Minibinder design against a bacterial short chain dehydrogenase

The target is a bacterial short chain dehydrogenase, with the sequence: MVGLTKSAALEYARKGIRVNAVCPGVIRTAMTERAVAQRPEREAFINNLHPMGRIGEPDEIAATALWLCSPAASFITGQALAVDGGMLAR

The starting binder is: GVYPNVDLLFEGADAEERARAVEARLRRRLGPKARFRIERHPGDEGAVNMLVRLEPVAEVAAIRERFRERRRAHGRPAAEADAEDRRAFERLRQ

Computed backbone of the complex, before any changes:
């Protein structure tokens, strides 16, 4: 998929279409909440997978995606952005 | 048209649930009047690719129109426009 992002971005660049990817880490869902409620020690484990010490919220992913769609990002295309609290940087 | 495309790449356990949670937040931020298309495609190993293609939503359209006005009208207050440009450039720095 990341390679497809680069290829599509290059193919459509002169047509004014930007193509980027967002790669989320662990985010809070009903399933994550249930798993933590059943085994509280799991919360610390999941949080510590992230250098920032916490999981992400779905809104943090959504906000980033919409910012990439906005004119503020008008010179950004062909990029894959990890939004993962530092997980992949480790 | 010039509509940005963003792929959201969900991999690993619970990829579908994570994609659904993020889609709900995208729809909340875009509001009921926004014109957009969200396509979800299964990937390899249970992955989910969620392609977001936006018609100009009110928020995005307002930002785009502000950039157009600044370029047309050259006499607009430059400090606010420069601050927006500076913030955009700061996000690009390594």
């Amino acid at each position: 998929m990341v390679g497809l992002t680069k290829s599509a971005a290059l193919e459509y660049a002169r047509k004014g279409i930007r193509v980027n990817a967002v790669c989320p880490g662990v985010i809070r869902t009903a399933m994550t909440e249930r798993a933590v409620a059943q085994r509280p020690e799991r919360e610390a484990f999941i949080n510590n997978l992230h250098p920032m010490g916490r999981i992400g919220e779905p809104d943090e992913i959504a906000a980033t995606a919409l910012w990439l769609c906005s004119p503020a990002a008008s010179f950004i295309t062909g990029q894959a952005l990890a939004v993962d609290g530092g997980m992949l940087a480790r | 048209g010039v509509y940005p495309n963003v792929d959201l790449l969900f991999e690993g356990a619970d990829a579908e649930e994570r994609a659904r949670a993020v889609e709900a937040r995208l729809r909340r931020r875009l509001g009921p009047k926004a014109r957009f298309r969200i396509e979800r495609h299964p990937g390899d190993e249970g992955a989910v690719n969620m392609l977001v293609r936006l018609e100009p939503v009110a928020e995005v359209a307002a930002i785009r129109e502000r950039f157009r006005e600044r370029r047309r009208a050259h006499g607009r207050p430059a400090a606010e426009a420069d601050a927006e440009d500076r913030r955009a450039f700061e996000r690009l720095r390594q």

All structures and binding effects here are computed by a model, not measured.

The first variant is L8A+E17D+L26A. In the parent (the best design so far), Leu8 rests on the target's Val22, Glu17 hydrogen-bonds to its Thr29 and the backbone of Ala30 and Met31, and Leu26 covers its Ala62 and Leu66. With these swaps, the complex is predicted to form far less readily. The model cannot place the binder reliably, perhaps because three interface side chains shorten at once.

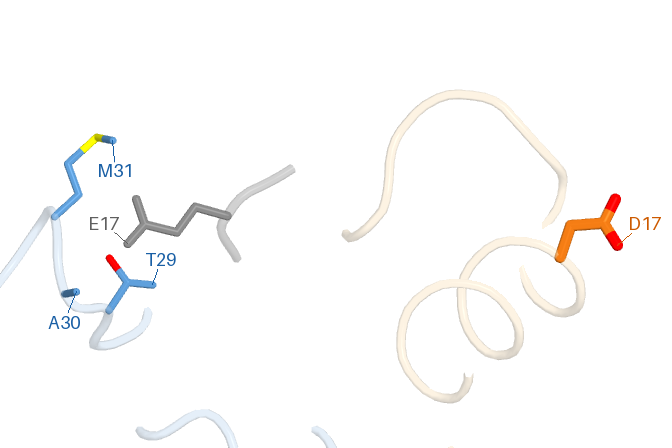
E17D overlaid on the parent's pose near target Thr29, Ala30 and Met31, with the old side chain gray, the new one orange and the target blue. The close-ups each come from a single predicted structure, whose polar contacts are dashed; the description keeps to bonds found in a majority of the models.

F89Y adds a hydroxyl to binder Phe89, a third-helix residue with no stable target contact. The predicted effect is about neutral, and the parent stays. Tyr89 finds no partner either, and binder Phe67 loses touch with target Pro71 at no evident cost.

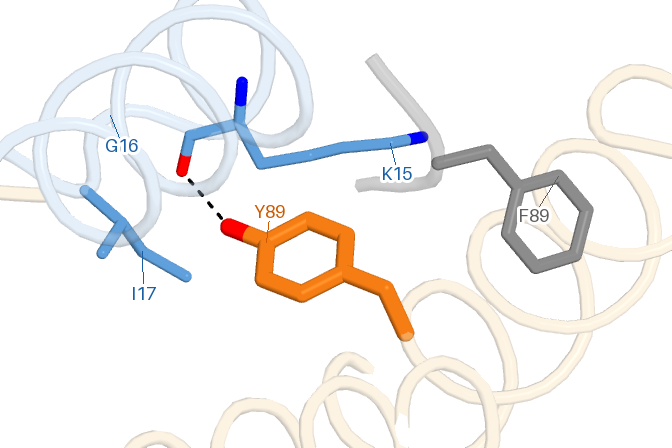
F89Y near target Lys15, Gly16 and Ile17, with the parent overlaid on the new pose.

Next is P4E+A21P+L92F. Binder Pro4 lies against target Cys69 and Ala21 against target Pro58, while Leu92 has no regular partner. The model expects binding to fall. Glu4 gains a salt bridge to target Arg18, but the pose shifts and several contacts go, including Glu17's bond to target Ala30. Proline may strain the binder's first helix at position 21.

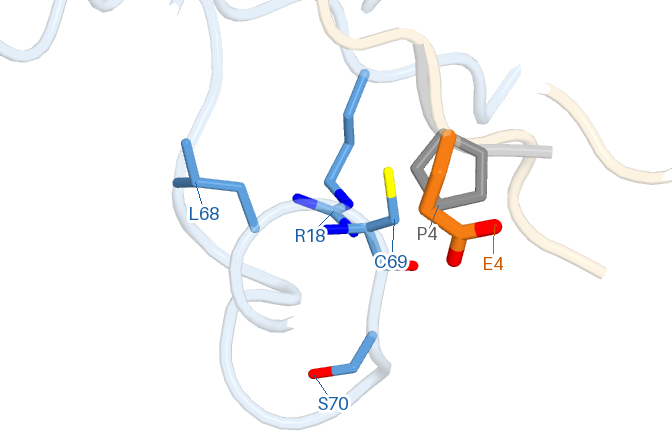
P4E beside target Arg18, Leu68, Cys69 and Ser70.

In G1S+R18E+F67L, the binder gives up Gly1, which grazes target Ile17, Arg18, which leans on target Ile27, and Phe67, which meets target Pro71. The computed effect on binding is favorable, and this becomes the parent. Glu18 hydrogen-bonds to the Ile27 backbone and also reaches target Thr29, whereas Ser1 and Leu67 touch little. A carboxylate can accept a bond from a backbone NH, which arginine cannot, so Glu18 is a plausible but unproven source of the gain.

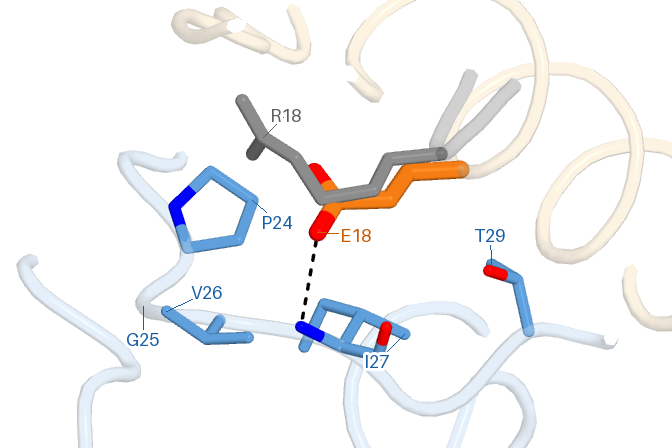
R18E beside target Pro24, Gly25, Val26, Ile27 and Thr29.

V6Q+E17M+V22W changes three interface residues. Binder Val6 sits on target Ala21, Ala65 and Cys69, Glu17 binds the target's Ala30 and Met31 backbone, and Val22 nestles among target Pro58, Ile61 and Ala62. If we introduce these swaps, the prediction is much looser binding. No dependable pose emerges. Glutamine and tryptophan may crowd the valine sites, and methionine cannot replace glutamate's hydrogen bonds.

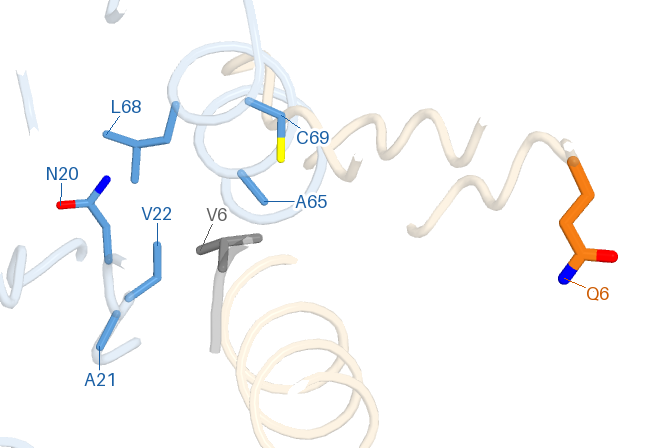
V6Q overlaid on the parent's pose near target Asn20, Ala21, Val22, Ala65, Leu68 and Cys69.

N5T+L54V alters two binder strands. Asn5 pairs backbone to backbone with target Arg18 and Asn20, makes a further bond to Arg18 and touches target Val19; Leu54 touches target Cys69. The complex is predicted to form about as readily, so the parent stays. Thr5 keeps the pairing and Val54 still reaches Cys69. Both suit strands, and backbone pairing probably matters more here than Asn5's extra contacts.

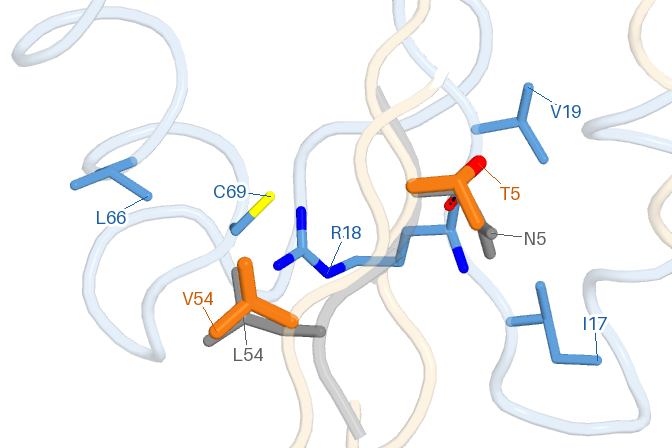
N5T and L54V with target Ile17, Arg18, Val19, Leu66 and Cys69.

F36W+V60D replaces binder Phe36, in the second strand, and Val60, in a loop, neither in lasting contact with the target. The modelled effect is favorable, and both swaps carry forward. The pose shifts, Trp36 reaches target Cys69, and binder Leu8 picks up target Ala65. The larger ring may extend the nonpolar interface, though Asp60, which stays clear of the target, could help indirectly.

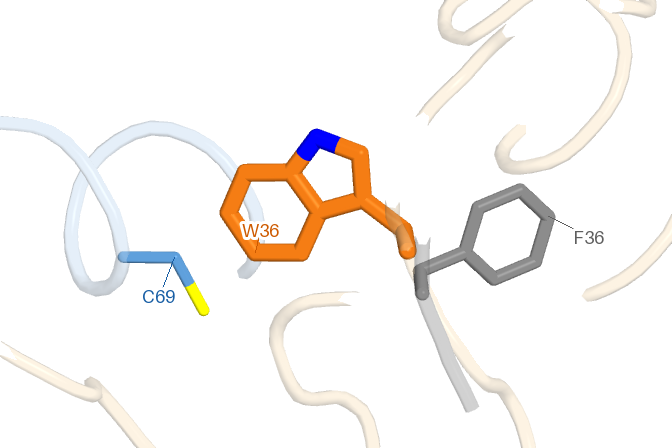
F36W beside target Cys69.

In V6A+D7A+D85K, binder Val6 starts against target Ala65, Leu68 and Cys69, Asp7 pairs with the target's Asn20 and Val22 backbone, and Asp85 brushes target Met1 and Leu4. The model expects binding to fall sharply. Ala7 keeps the pairing and Lys85 bonds to the target's Gly25 backbone, but Ala6 only skims the surface, and binder Tyr3 unpairs as the pose shifts. Alanine is probably too small to fill Val6's place.

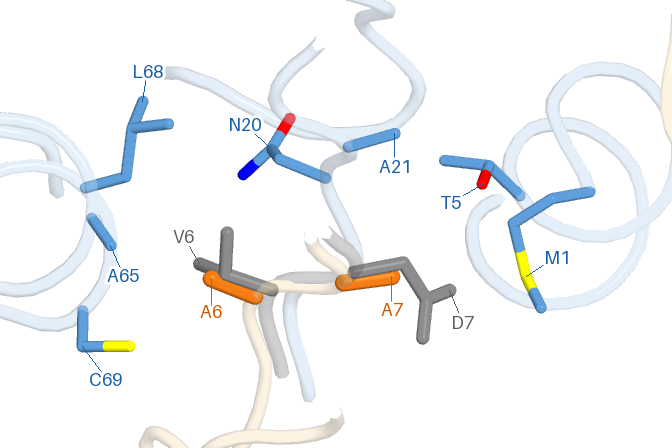
D7A and V6A with target Met1, Thr5, Asn20, Ala21, Ala65, Leu68 and Cys69.

L8S+R70Q+L92F replaces binder Leu8, which covers target Val22 and Ala65, Arg70, which forms a salt bridge with target Glu11, and Leu92, which touches target Val2. The predicted effect is strongly detrimental. The model settles on no clear pose. Losing a nonpolar contact and a charge pair together could explain this.

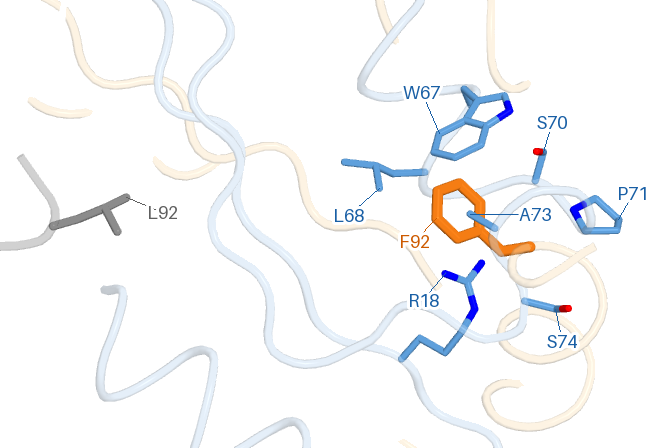
L92F overlaid on the parent's pose near target Arg18, Trp67, Leu68, Ser70, Pro71, Ala73 and Ser74.

P32G+F89Y swaps binder Pro32, a loop residue without a steady partner, and Phe89, which now touches target Cys23. Here we see tighter predicted binding, and the variant becomes the parent. Neither new residue holds a target contact, so contacts do not explain the gain. F89Y alone is neutral in the starting design, which hints at loop freedom from Gly32, but the background differs.

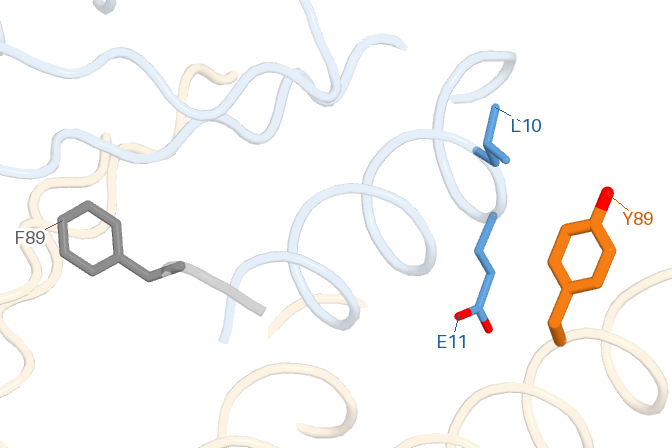
F89Y near target Leu10 and Glu11, with the parent overlaid on the new pose.

E18N+V22I edits the binder's first helix, where Glu18 bonds to the target's Ile27 backbone and Val22 meets target Pro58, Ile61 and Ala62. The complex is predicted to form less readily. Ile22 keeps those neighbors, but Asn18 loses the bond and only grazes target Ile27 and Thr29, probably because it is too short.

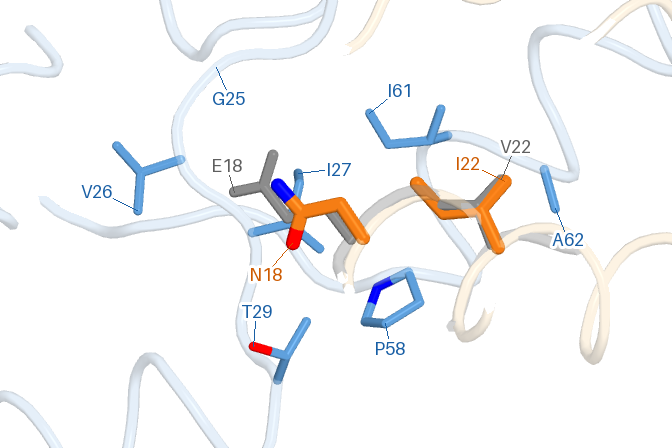
V22I and E18N with target Gly25, Val26, Ile27, Thr29, Pro58, Ile61 and Ala62.

E18L+L67F replaces the same Ile27-bonded glutamate, along with binder Leu67, which has no consistent target contact. The computed effect is highly unfavorable. Phe67 finds no partner, and Leu18 lies against target Ile27 and Thr29 without the hydrogen bond. Binder Val2 and Leu9 also lose their backbone pairing. Nonpolar contact alone seems insufficient at position 18.

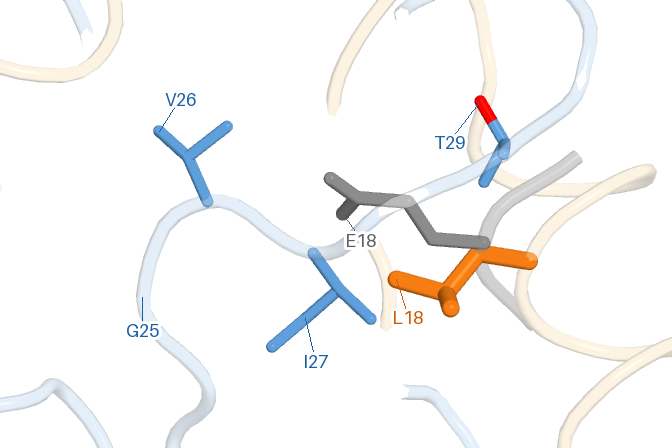
E18L beside target Gly25, Val26, Ile27 and Thr29.

V6I+E18M changes binder Val6, on target Ala65, Leu68 and Cys69, and Glu18, on target Ile27 and Thr29. The model expects a steep fall in binding. Met18 keeps its neighbors but not the hydrogen bond. Ile6 trades Ala65 for target Asn20, and binder Leu8 loses Ala65 too, so one extra carbon may already be too much.

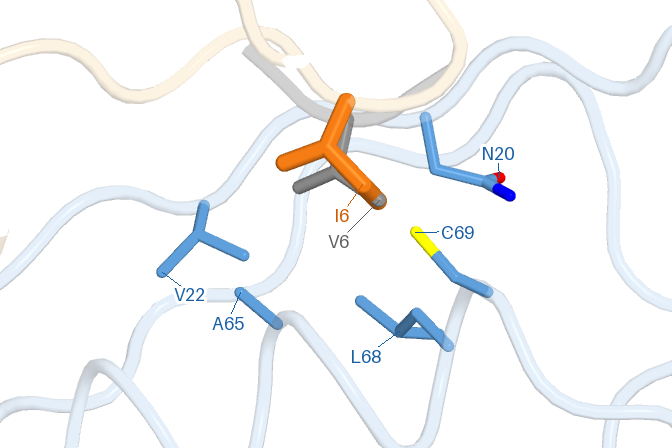
V6I beside target Asn20, Val22, Ala65, Leu68 and Cys69.

In P4I+R70K, binder Pro4 starts against target Cys69, while Arg70 now only brushes target Ala8. The predicted effect is very detrimental. Ile4 still meets Cys69 and Lys70 has no steady partner, but binder Val2 and Tyr3 lose their backbone bonds to target Gly16. Proline may help shape this end of the strand, although it is never swapped alone.

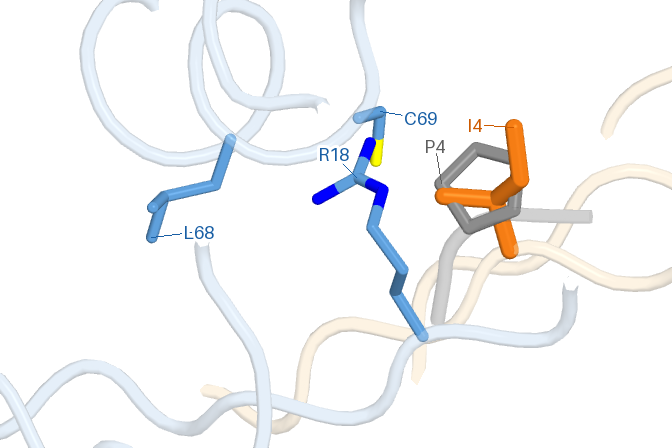
P4I beside target Arg18, Leu68 and Cys69.

V6N is a single swap of the binder valine that contacts target Ala65, Leu68 and Cys69. If we introduce it, the model gives much looser binding. Asn6 bonds to the Ala65 backbone and keeps Leu68 but loses Cys69, and binder Asn5 loses contacts too. A hydrogen bond apparently cannot repay placing a polar amide in this nonpolar patch.

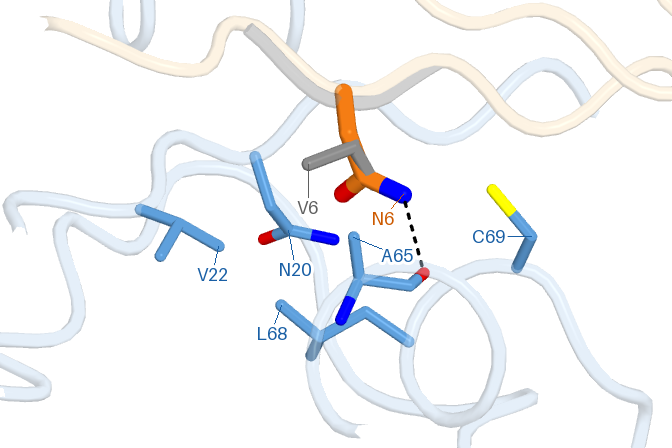
V6N beside target Asn20, Val22, Ala65, Leu68 and Cys69.

N5Y+V6P+A88Q replaces binder Asn5, paired with target Arg18 and Asn20, Val6 in that same patch, and Ala88, which has no stable contact. The complex is predicted to form far less readily. The pose shifts, Tyr5 loses the Asn20 pairing, and Pro6 retains only target Cys69. Proline lacks a backbone NH and fits strands poorly, so it probably distorts the pairing.

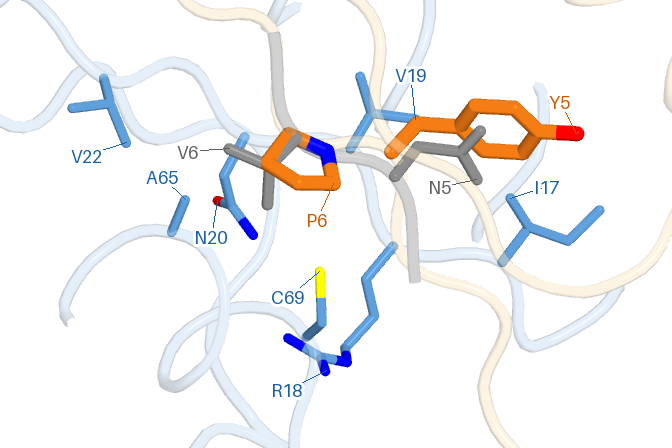
V6P and N5Y with target Ile17, Arg18, Val19, Asn20, Val22, Ala65 and Cys69.

Y89S removes the ring of binder Tyr89, which has no lasting target contact. The predicted effect is favorable, and the swap is kept. Ser89 has no partner either, so contacts leave the gain unexplained; a smaller residue may let the third helix settle more easily.

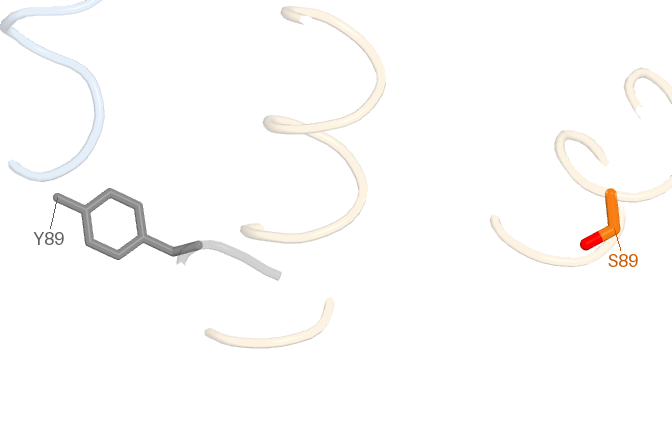
Y89S with the parent overlaid on the new pose and no target residue close enough to draw.

The best design carries G1S+R18E+P32G+F36W+V60D+F67L+F89S. It is predicted to bind far better than the start, with a confidently modelled interface. Its sequence is: SVYPNVDLLFEGADAEEEARAVEARLRRRLGGKARWRIERHPGDEGAVNMLVRLEPVAEDAAIRERLRERRRAHGRPAAEADAEDRRASERLRQ

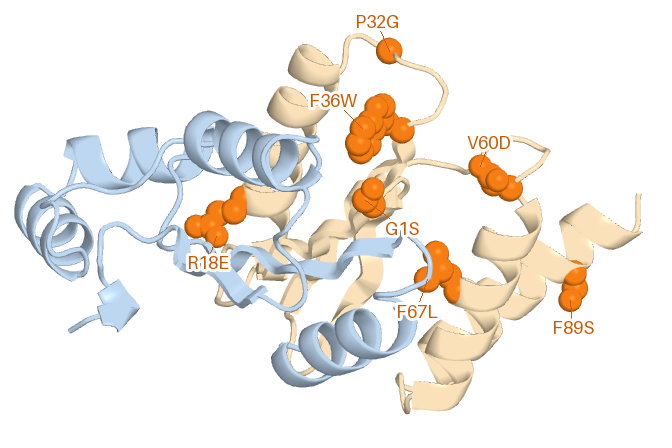
The final complex, with the target pale blue, the binder pale orange and side chains that differ from the start as orange spheres.

The predictions favor a binder whose first strand, from Val2 to Leu9, pairs with the target backbone from Gly16 to Val22. That strand does best with Pro4, asparagine or threonine at position 5, Val6 and Leu8. Valine at position 6 fits the nonpolar patch of target Ala65, Leu68 and Cys69, and every variant replacing it fares far worse, though only asparagine is tried alone. Binder Trp36 adds cover over Cys69.

In the binder's first helix, the predictions favor Glu17 and Glu18 as hydrogen-bond acceptors for the target's Ile27 to Met31 stretch, and nonpolar Val22 and Leu26 against the target's Pro58 to Leu66 helix. Binder Arg25 and Arg29 pair with target Asp59, and Arg70 with target Glu11, while a small serine suits position 89. Most of these preferences come from combined swaps and remain inferences. The predictions argue against shortening the glutamates or making them nonpolar, resizing the interface valines, putting polar groups on the nonpolar patch, and disturbing the strand pairing.